# Side-chain changes in a minibinder against a pyridoxamine 5'-phosphate oxidase family protein

The target is a pyridoxamine 5'-phosphate oxidase family protein from Yinghuangia sp. ASG 101.

Target sequence: MACDGSPVRLPRLMEASDTEAWRLLDRTEYGHAVVTLHGFPAVRPAGHLLDHDSLVVRTALPPDLLTTAGDRPSPLAYHVHEIDPTSGNGWEVTVLGLAEPIADPRAEARYRVSLPGWTHGHYDTVLRLHPHTVTGFRLGHPLSLVPDACPVGVR

Starting binder: MKVSEKSLREIKERLREKFKDNPEISERLNKLMQLLERYRDDRDFVNTILALIFVIFGIDEKEMRELFEIVRQ

The two are predicted to dock like this:
Amino acid sequence: MACDGSPVRLPRLMEASDTEAWRLLDRTEYGHAVVTLHGFPAVRPAGHLLDHDSLVVRTALPPDLLTTAGDRPSPLAYHVHEIDPTSGNGWEVTVLGLAEPIADPRAEARYRVSLPGWTHGHYDTVLRLHPHTVTGFRLGHPLSLVPDACPVGVR
Amino acid sequence: MKVSEKSLREIKERLREKFKDNPEISERLNKLMQLLERYRDDRDFVNTILALIFVIFGIDEKEMRELFEIVRQ
């Protein structure tokens, strides 16, 4: 790779492995739940924690959203990112799966203690997201895309 | 319950055309479009993936409504 100071020399994005994506989720506490409400996209800020093979998410979604269409769990996408607004470098992770309310009131209460309680509006729902797909990207991050191959003092 | 092949093809073509000049967006979008194909038999998953695409890439409300109408066909 030639060092010429061109913007196109910057690393491209790279897919993160499932292991790295789950690790990024585990070290973070906040994200956004993305659903469709009444045929329209809705985004809600949310807190999360990992519990074995699933995410527990606390967010301002109506509980009946999670049991619509014949009382089955509803699809939900959960998105987390850390992106430096100056450089655009960072990462993103998305979990797509089926969400349902936590039925056991004792478990639900214990999760509420561990999750941020700053949701707004009528609803404050603790749900379990059963992942079907986890995807992640490193965005221009030196550790995940390309180490800096240019010696700094050699121009 | 499922999304027609015609509707899904139209959705994917519109999304590809919209972002064709931005390679980083196109690469991330390609992954999400693979998910649209994977879950094509479940309209609720397709709607959720479209909602995610709109949130991540900032598609305006008019385009968003048009794409959701295509899913409903």
């Amino acid at each position: 790779m030639a060092c010429d100071g061109s913007p196109v020399r910057l690393p491209r994005l790279m897919e993160a492995s499932d292991t790295e994506a789950w690790r990024l989720l585990d070290r973070t506490e906040y994200g956004h739940a993305v659903v469709t409400l009444h045929g329209f996209p809705a985004v809600r800020p949310a807190g999360h924690l990992l519990d074995h093979d699933s995410l527990v998410v606390r967010t301002a979604l109506p509980p009946d959203l999670l049991t619509t269409a014949g009382d089955r769990p509803s699809p939900l996408a959960y998105h987390v990112h850390e992106i430096d607004p100056t450089s655009g470098n960072g990462w993103e992770v998305t979990v797509l799966g089926l969400a349902e309310p936590i039925a056991d009131p004792r478990a639900e209460a214990r999760y509420r203690v561990s999750l941020p309680g700053w949701t707004h509006g009528h609803y404050d729902t603790v749900l379990r997201l059963h992942p079907h797909t986890v995807t992640g990207f490193r965005l221009g991050h030196p550790l995940s895309l390309v180490p800096d191959a240019c010696p700094v003092g050699v121009r | 319950m499922k999304v027609s092949e015609k509707s899904l093809r139209e959705i994917k073509e519109r999304l590809r055309e919209k972002f064709k000049d931005n390679p980083e967006i196109s690469e991330r979008l390609n992954k999400l479009m693979q998910l649209l194909e994977r879950y094509r038999d479940d309209r609720d998953f397709v709607n959720t993936i479209l909602a995610l695409i709109f949130v991540i890439f900032g598609i305006d409300e008019k385009e968003m409504r048009e794409l959701f109408e295509i899913v409903r066909q």

All structures and reported effects are computed predictions, not measurements.

## 1. R38K + E69D

Binder R38, in helix 2, hydrogen-bonds to target T133, while E69, in helix 4, has no steady target contact. With R38K + E69D, predicted binding is essentially unaffected, and the starting design remains the running best. K38 keeps the hydrogen bond and D69 stays uninvolved, so lysine appears an adequate donor here.

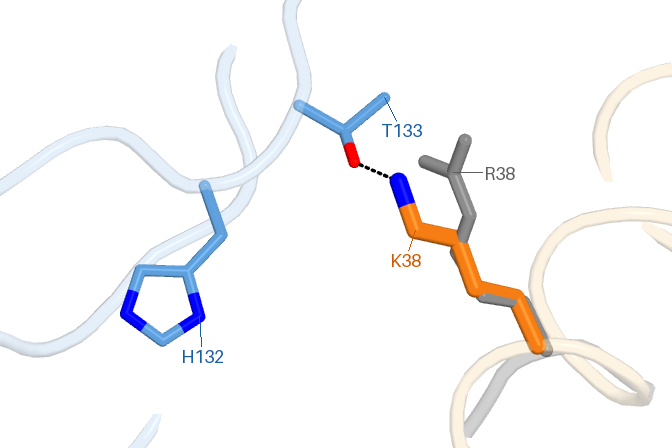
R38K beside target H132 and T133, with the old side chain gray, the new one orange and target residues blue. The close-ups each come from a single predicted structure, whose polar contacts are dashed; some don't hold up in repeat predictions, and the text doesn't count them.

## 2. A51T + E61D

Binder A51, in helix 3, rests on target P41, and E61, in helix 4, on target F40. The binder is altered by A51T + E61D, and its predicted grip is greatly loosened. T51 adds contact with target V34 and a hydrogen bond to target T36, but D61 loses target F40, and binder M64 leaves target F40 and P41. The branched threonine or the shorter acid may unseat helix 4.

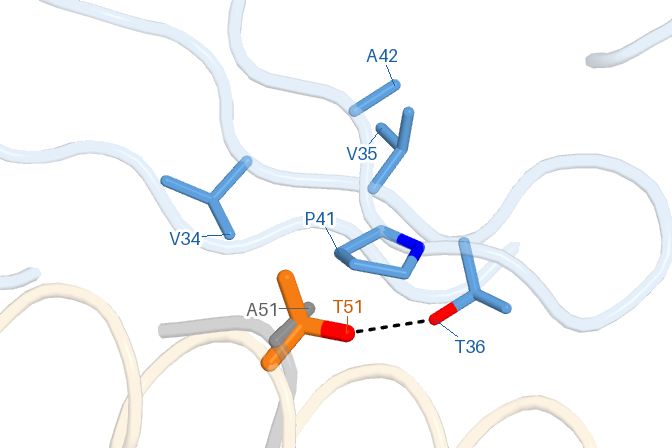
A51T among target V34, V35, T36, P41 and A42.

## 3. L35F

Binder L35, in helix 2, lies against target T133. Judged against the running best, the L35F variant's predicted hold is far looser. No reliable bound arrangement emerges, possibly because the aromatic ring is too bulky for this site.

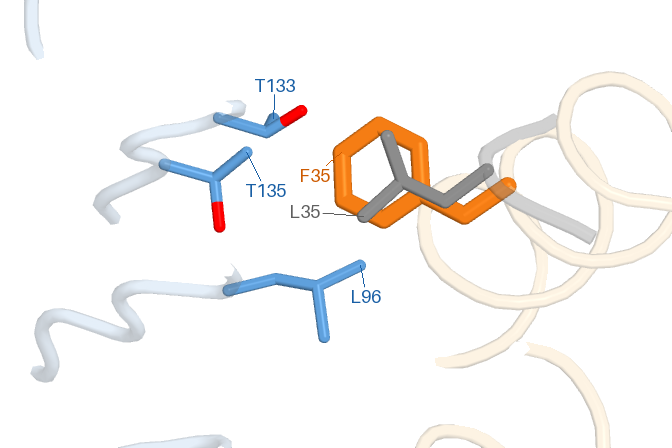
L35F near target L96, T133 and T135.

## 4. E24D + L35I + F45N

Binder E24 and L35, in helix 2, touch target L13 and T133, respectively. F45, in helix 3, covers target P75, L96, G97, L98 and H132. With E24D + L35I + F45N, the binder is predicted to grip much worse, and its placement becomes uncertain. A small polar amide on that largely nonpolar patch is a plausible cause, although no change is isolated.

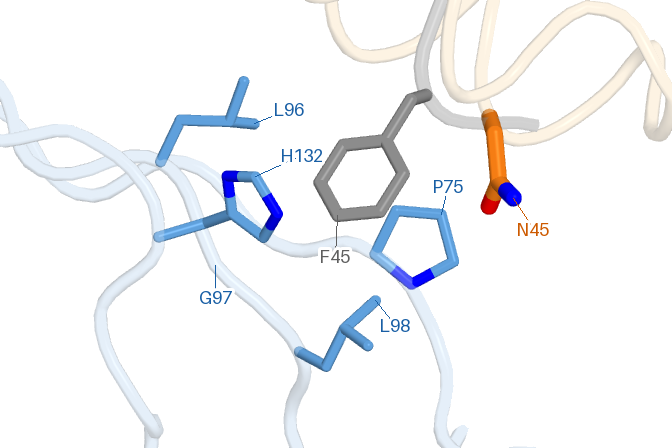
F45N with target P75, L96, G97, L98 and H132.

## 5. L35A

This candidate shortens binder L35, which touches target T133. Under L35A, predicted binding improves, and the candidate becomes the running best. A35 only grazes target L96, and binder Y39, F45 and L52 lose contact with target L96, H132 and T94, respectively. These contacts do not explain the gain, but the contrast with phenylalanine suggests that less bulk lets helix 2 settle more comfortably.

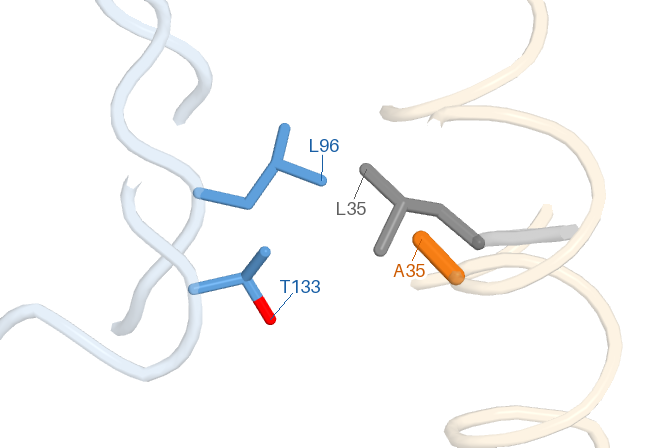
L35A near target L96 and T133.

## 6. L36M + Y39A

In helix 2, binder L36 has no steady target contact, while Y39 lies against target H132 and hydrogen-bonds to target T133. The binder is altered by L36M + Y39A, and its predicted grip stays much as it was, so neither change is kept. Neither new residue engages the target. Binder F45 regains target H132, perhaps offsetting the missing tyrosine.

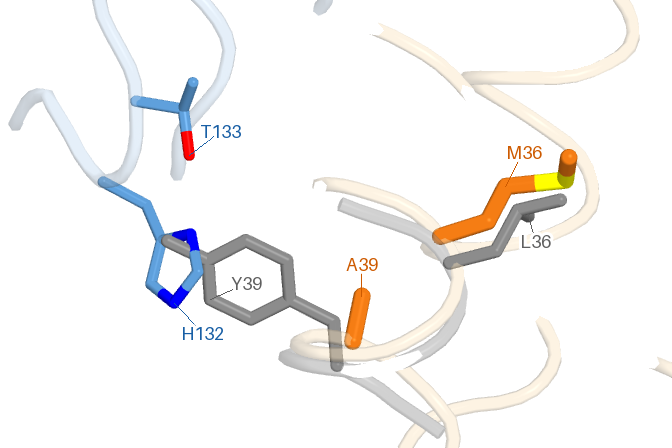
Y39A and L36M, shown with target H132 and T133.

## 7. F45H + T48F

Binder F45 covers target P75, L96, G97 and L98, and T48, a turn along helix 3, meets target P75, L76 and A77. Relative to the running best, the F45H + T48F variant's modelled hold is far looser. The complex has no dependable geometry. Histidine may be too polar for its patch, or phenylalanine too large for the space at 48.

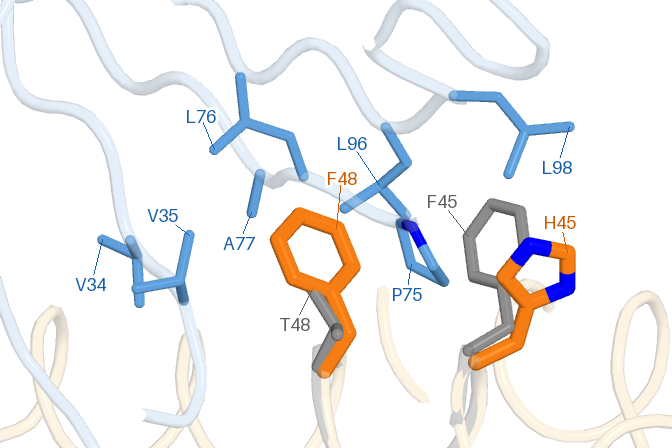
T48F and F45H laid onto the earlier design's pose, with target V34, V35, P75, L76, A77, L96 and L98.

## 8. I56V

Binder I56, in helix 3, contacts target H79. With I56V, the binder is expected to grip about the same, and the running best stands. V56 still reaches that histidine, although binder L52 loses target V34. The extra carbon of isoleucine seems to matter little.

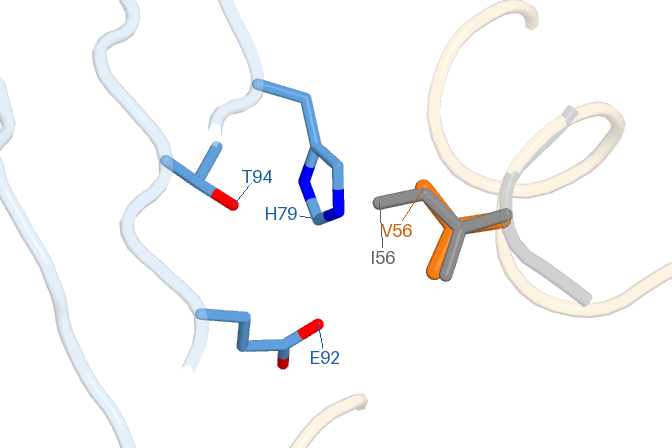
I56V near target H79, E92 and T94.

## 9. Y39W

Binder Y39 leans on target H132 and hydrogen-bonds to target T133. Under Y39W, predicted binding suffers severely, and the binder cannot be placed with confidence. Since alanine is tolerated in candidate 6, the bulk of the indole is a likelier cause than the lost hydroxyl.

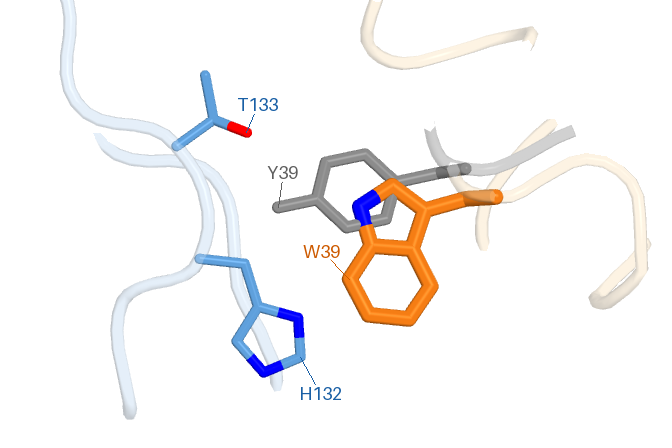
Y39W beside target H132 and T133.

## 10. R28K

Binder R28, in helix 2, lies across target L13 and F137 and forms a salt bridge with target E92. The binder is altered by R28K, and its computed grip is greatly loosened. K28 retains only target F137. Binder E27 leaves target L13 and approaches the like-charged target E15, while binder K31 loses target F137 and R38 loses its hydrogen bond. Positive charge alone seems insufficient, and arginine's reach and flat guanidinium group may hold the helix in register.

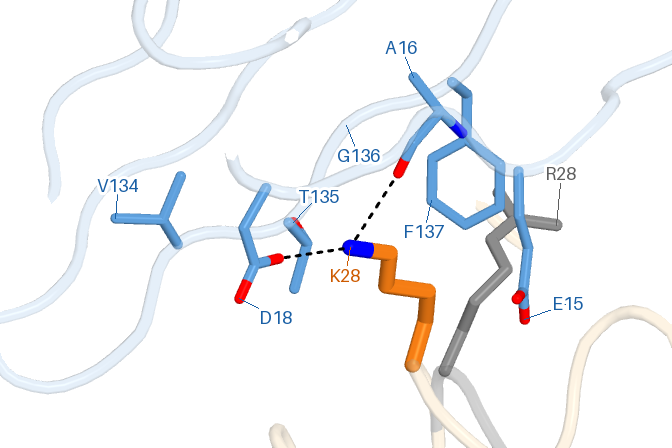
R28K with target E15, A16, D18 and V134 to F137, the old binder laid onto the new pose.

## 11. R28H

Binder R28, the partner of target L13, E92 and F137, is here exchanged for histidine. Judged against the running best, the R28H variant's predicted hold is far looser. H28 contacts target E15, T135, G136 and F137 and makes hydrogen bonds involving the backbone around target E15, A16 and G136. Binder Y39 also gains a hydrogen bond to target H132. However, the salt bridge is gone, and binder E27, K31 and R38 are disturbed as with lysine. The new bonds apparently cannot replace arginine's anchoring.

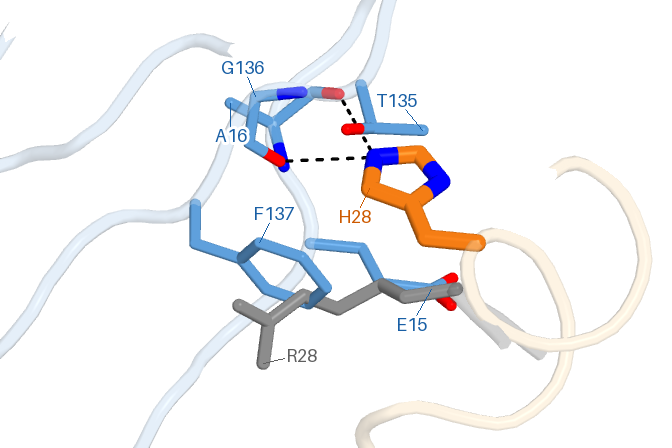
R28H with target E15, A16, T135, G136 and F137, the old binder laid onto the new pose.

## 12. L32S

Binder L32, in helix 2, just brushes target L96. With L32S, the binder is predicted to grip worse. S32 makes no steady contact. Binder R38 loses its hydrogen bond, M64 leaves target F40, and L52 trades target V34 for T94. Such scattered effects suggest that the leucine supports the packing of the binder's helices.

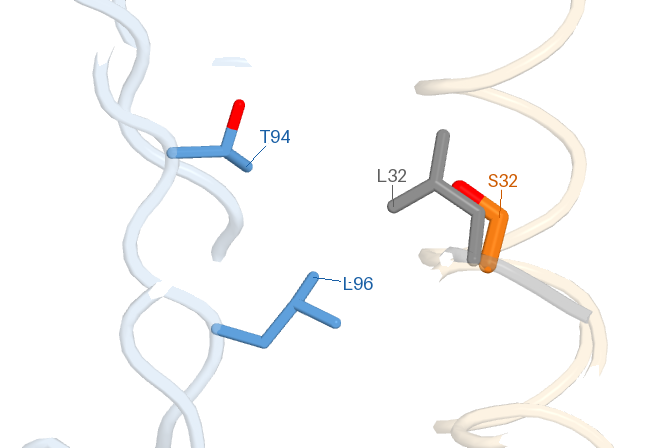
L32S near target T94 and L96.

## 13. T48V + L52T

In helix 3, binder T48 meets target P75, L76 and A77, and L52 has contacts with target V34 and A77. Under T48V + L52T, predicted binding improves, and both changes enter the running best. V48 adds target V35 to the threonine's contacts, while T52 keeps only target A77. Binder F68 gains target T36, and M64 loses target F40 and P41. Replacing a hydroxyl with a methyl may suit this nonpolar stretch of strand, but the two changes cannot be credited separately.

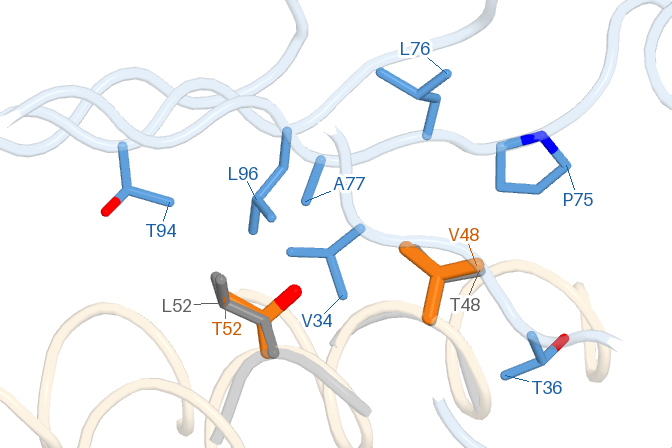
T48V and L52T with target V34, T36, P75, L76, A77, T94 and L96.

## 14. R28Y + N47G

Binder R28 pairs with target E92 and lies on target L13 and F137, while N47, in helix 3, skims target T36. The binder is altered by R28Y + N47G, and its predicted grip is greatly loosened. Y28 keeps only target F137, and G47 still skims target T36. Binder E27 again shifts from target L13 toward E15, and binder T52 and I56 lose target A77 and H79. Losing the arginine probably suffices, though glycine may also weaken the helix.

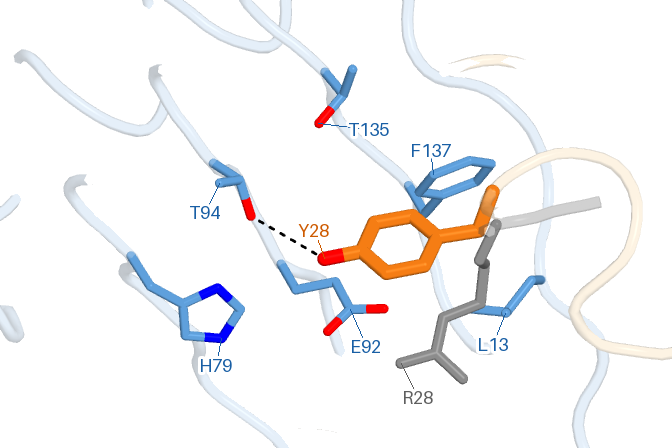
R28Y with target L13, H79, E92, T94, T135 and F137.

## 15. E24G + E27A + F54V

Binder E24 and E27 both rest on target L13, and F54, in helix 3, on target P41. Against the running best, the E24G + E27A + F54V variant's modelled hold is firmer, so all three changes are carried forward. The smaller residues only graze those partners, with A27 also brushing target F137. Binder D44 recovers a salt bridge with target R72, and M64 returns to target F40 and P41, although E61 leaves F40. Removing acids near target L13 and E15 may ease burial of charge or repulsion, but no change is tested alone.

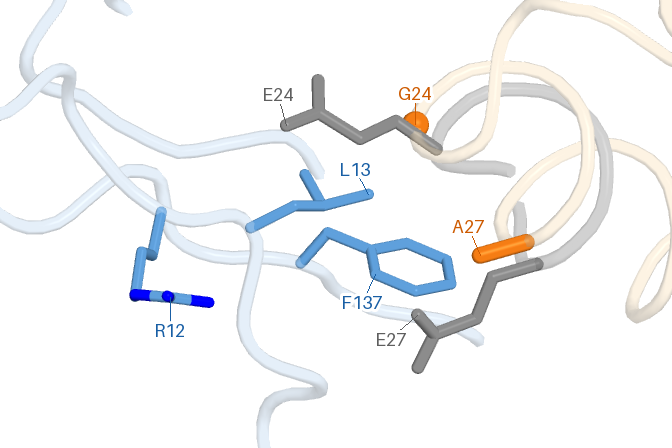
E27A and E24G near target R12, L13 and F137.

## 16. F45M

Binder F45 spans target P75, L96, G97, L98 and H132. With F45M, the binder is predicted to grip about the same, and phenylalanine is retained. M45 reaches only target P75 and G97, and binder D44 loses its salt bridge. The contacts do not account for this tolerance, although nonpolar character may matter more than the ring itself.

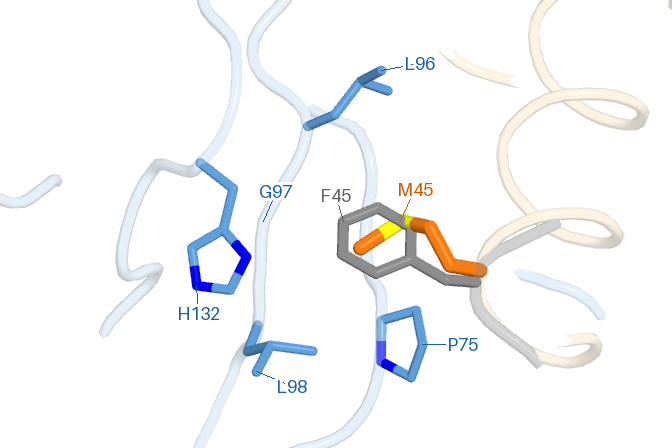
F45M with target P75, L96, G97, L98 and H132.

## 17. D41G + A51S

Binder D41 sits in a loop without steady target contact, and A51 touches target P41. Under D41G + A51S, predicted binding is essentially unaffected, and neither change is adopted. G41 stays clear of the target, while S51 keeps target P41 and hydrogen-bonds to target T36. Binder N47 also engages that threonine as F68 leaves it, and V54 settles on target P41. These exchanges seem to balance.

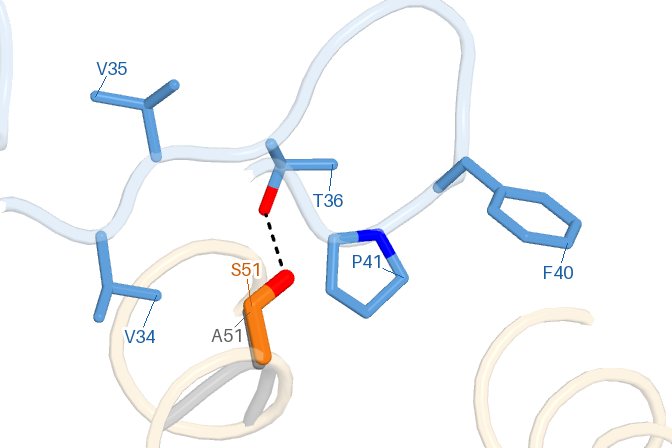
A51S among target V34, V35, T36, F40 and P41.

## 18. A51S

Binder A51, against target P41, is now changed alone. The binder is altered by A51S, and its predicted grip stays about as it was, leaving the running best in place. The contacts match those of candidate 17, suggesting that D41G contributes little. The hydrogen bond to target T36 may merely repay the cost of taking a hydroxyl out of water.

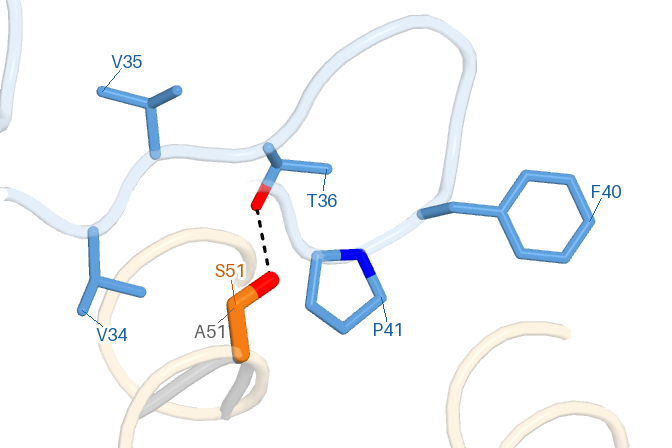
A51S as a single change, with target V34, V35, T36, F40 and P41.

## Final design and target preferences

The overall best is candidate 15, carrying E24G + E27A + L35A + T48V + L52T + F54V. It is predicted to bind far better than the starting design, with a confidently modelled interface.

Final binder: MKVSEKSLREIKERLREKFKDNPGISARLNKLMQALERYRDDRDFVNVILATIVVIFGIDEKEMRELFEIVRQ

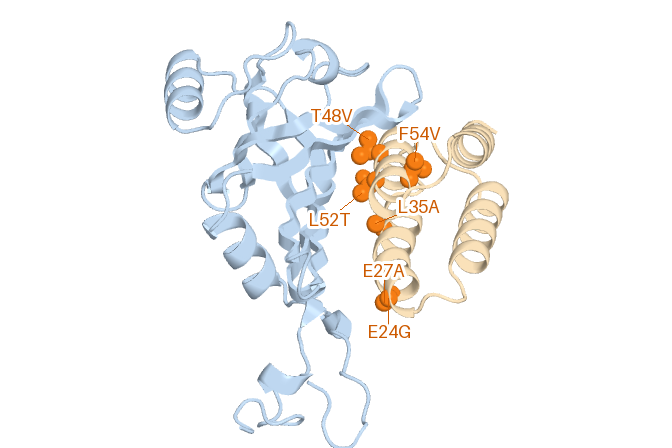
The final complex, with the target pale blue, the binder pale orange and side chains that differ from the start as orange spheres.

In helix 2, the predictions favor arginine at binder position 28, lying over target L13 and F137 and paired with target E92. Binder K31 adds a salt bridge to target E15. Target T133 takes hydrogen bonds from binder Y39 and R38, though lysine can serve at 38 and the tyrosine appears dispensable. Alanine is favored at binder position 35, and leucine over serine at 32.

In helix 3, the predictions favor a sizeable nonpolar residue, phenylalanine or methionine, at binder position 45, by target P75 and G97. Binder V48 and T52 are favored as a pair near target A77, with alanine or serine at 51 and isoleucine or valine at 56. Binder D42 and D44 pair with target R72, and M64, R65 and F68 of helix 4 cover the target's F40 and P41 region. Small residues at binder positions 24, 27 and 54 are favored as a group.

The predictions disfavor replacing binder R28, even with lysine, and adding bulk at 35 or 39. Polar residues at 45, phenylalanine at 48 and A51T + E61D are also best avoided, although that evidence comes only from combined changes.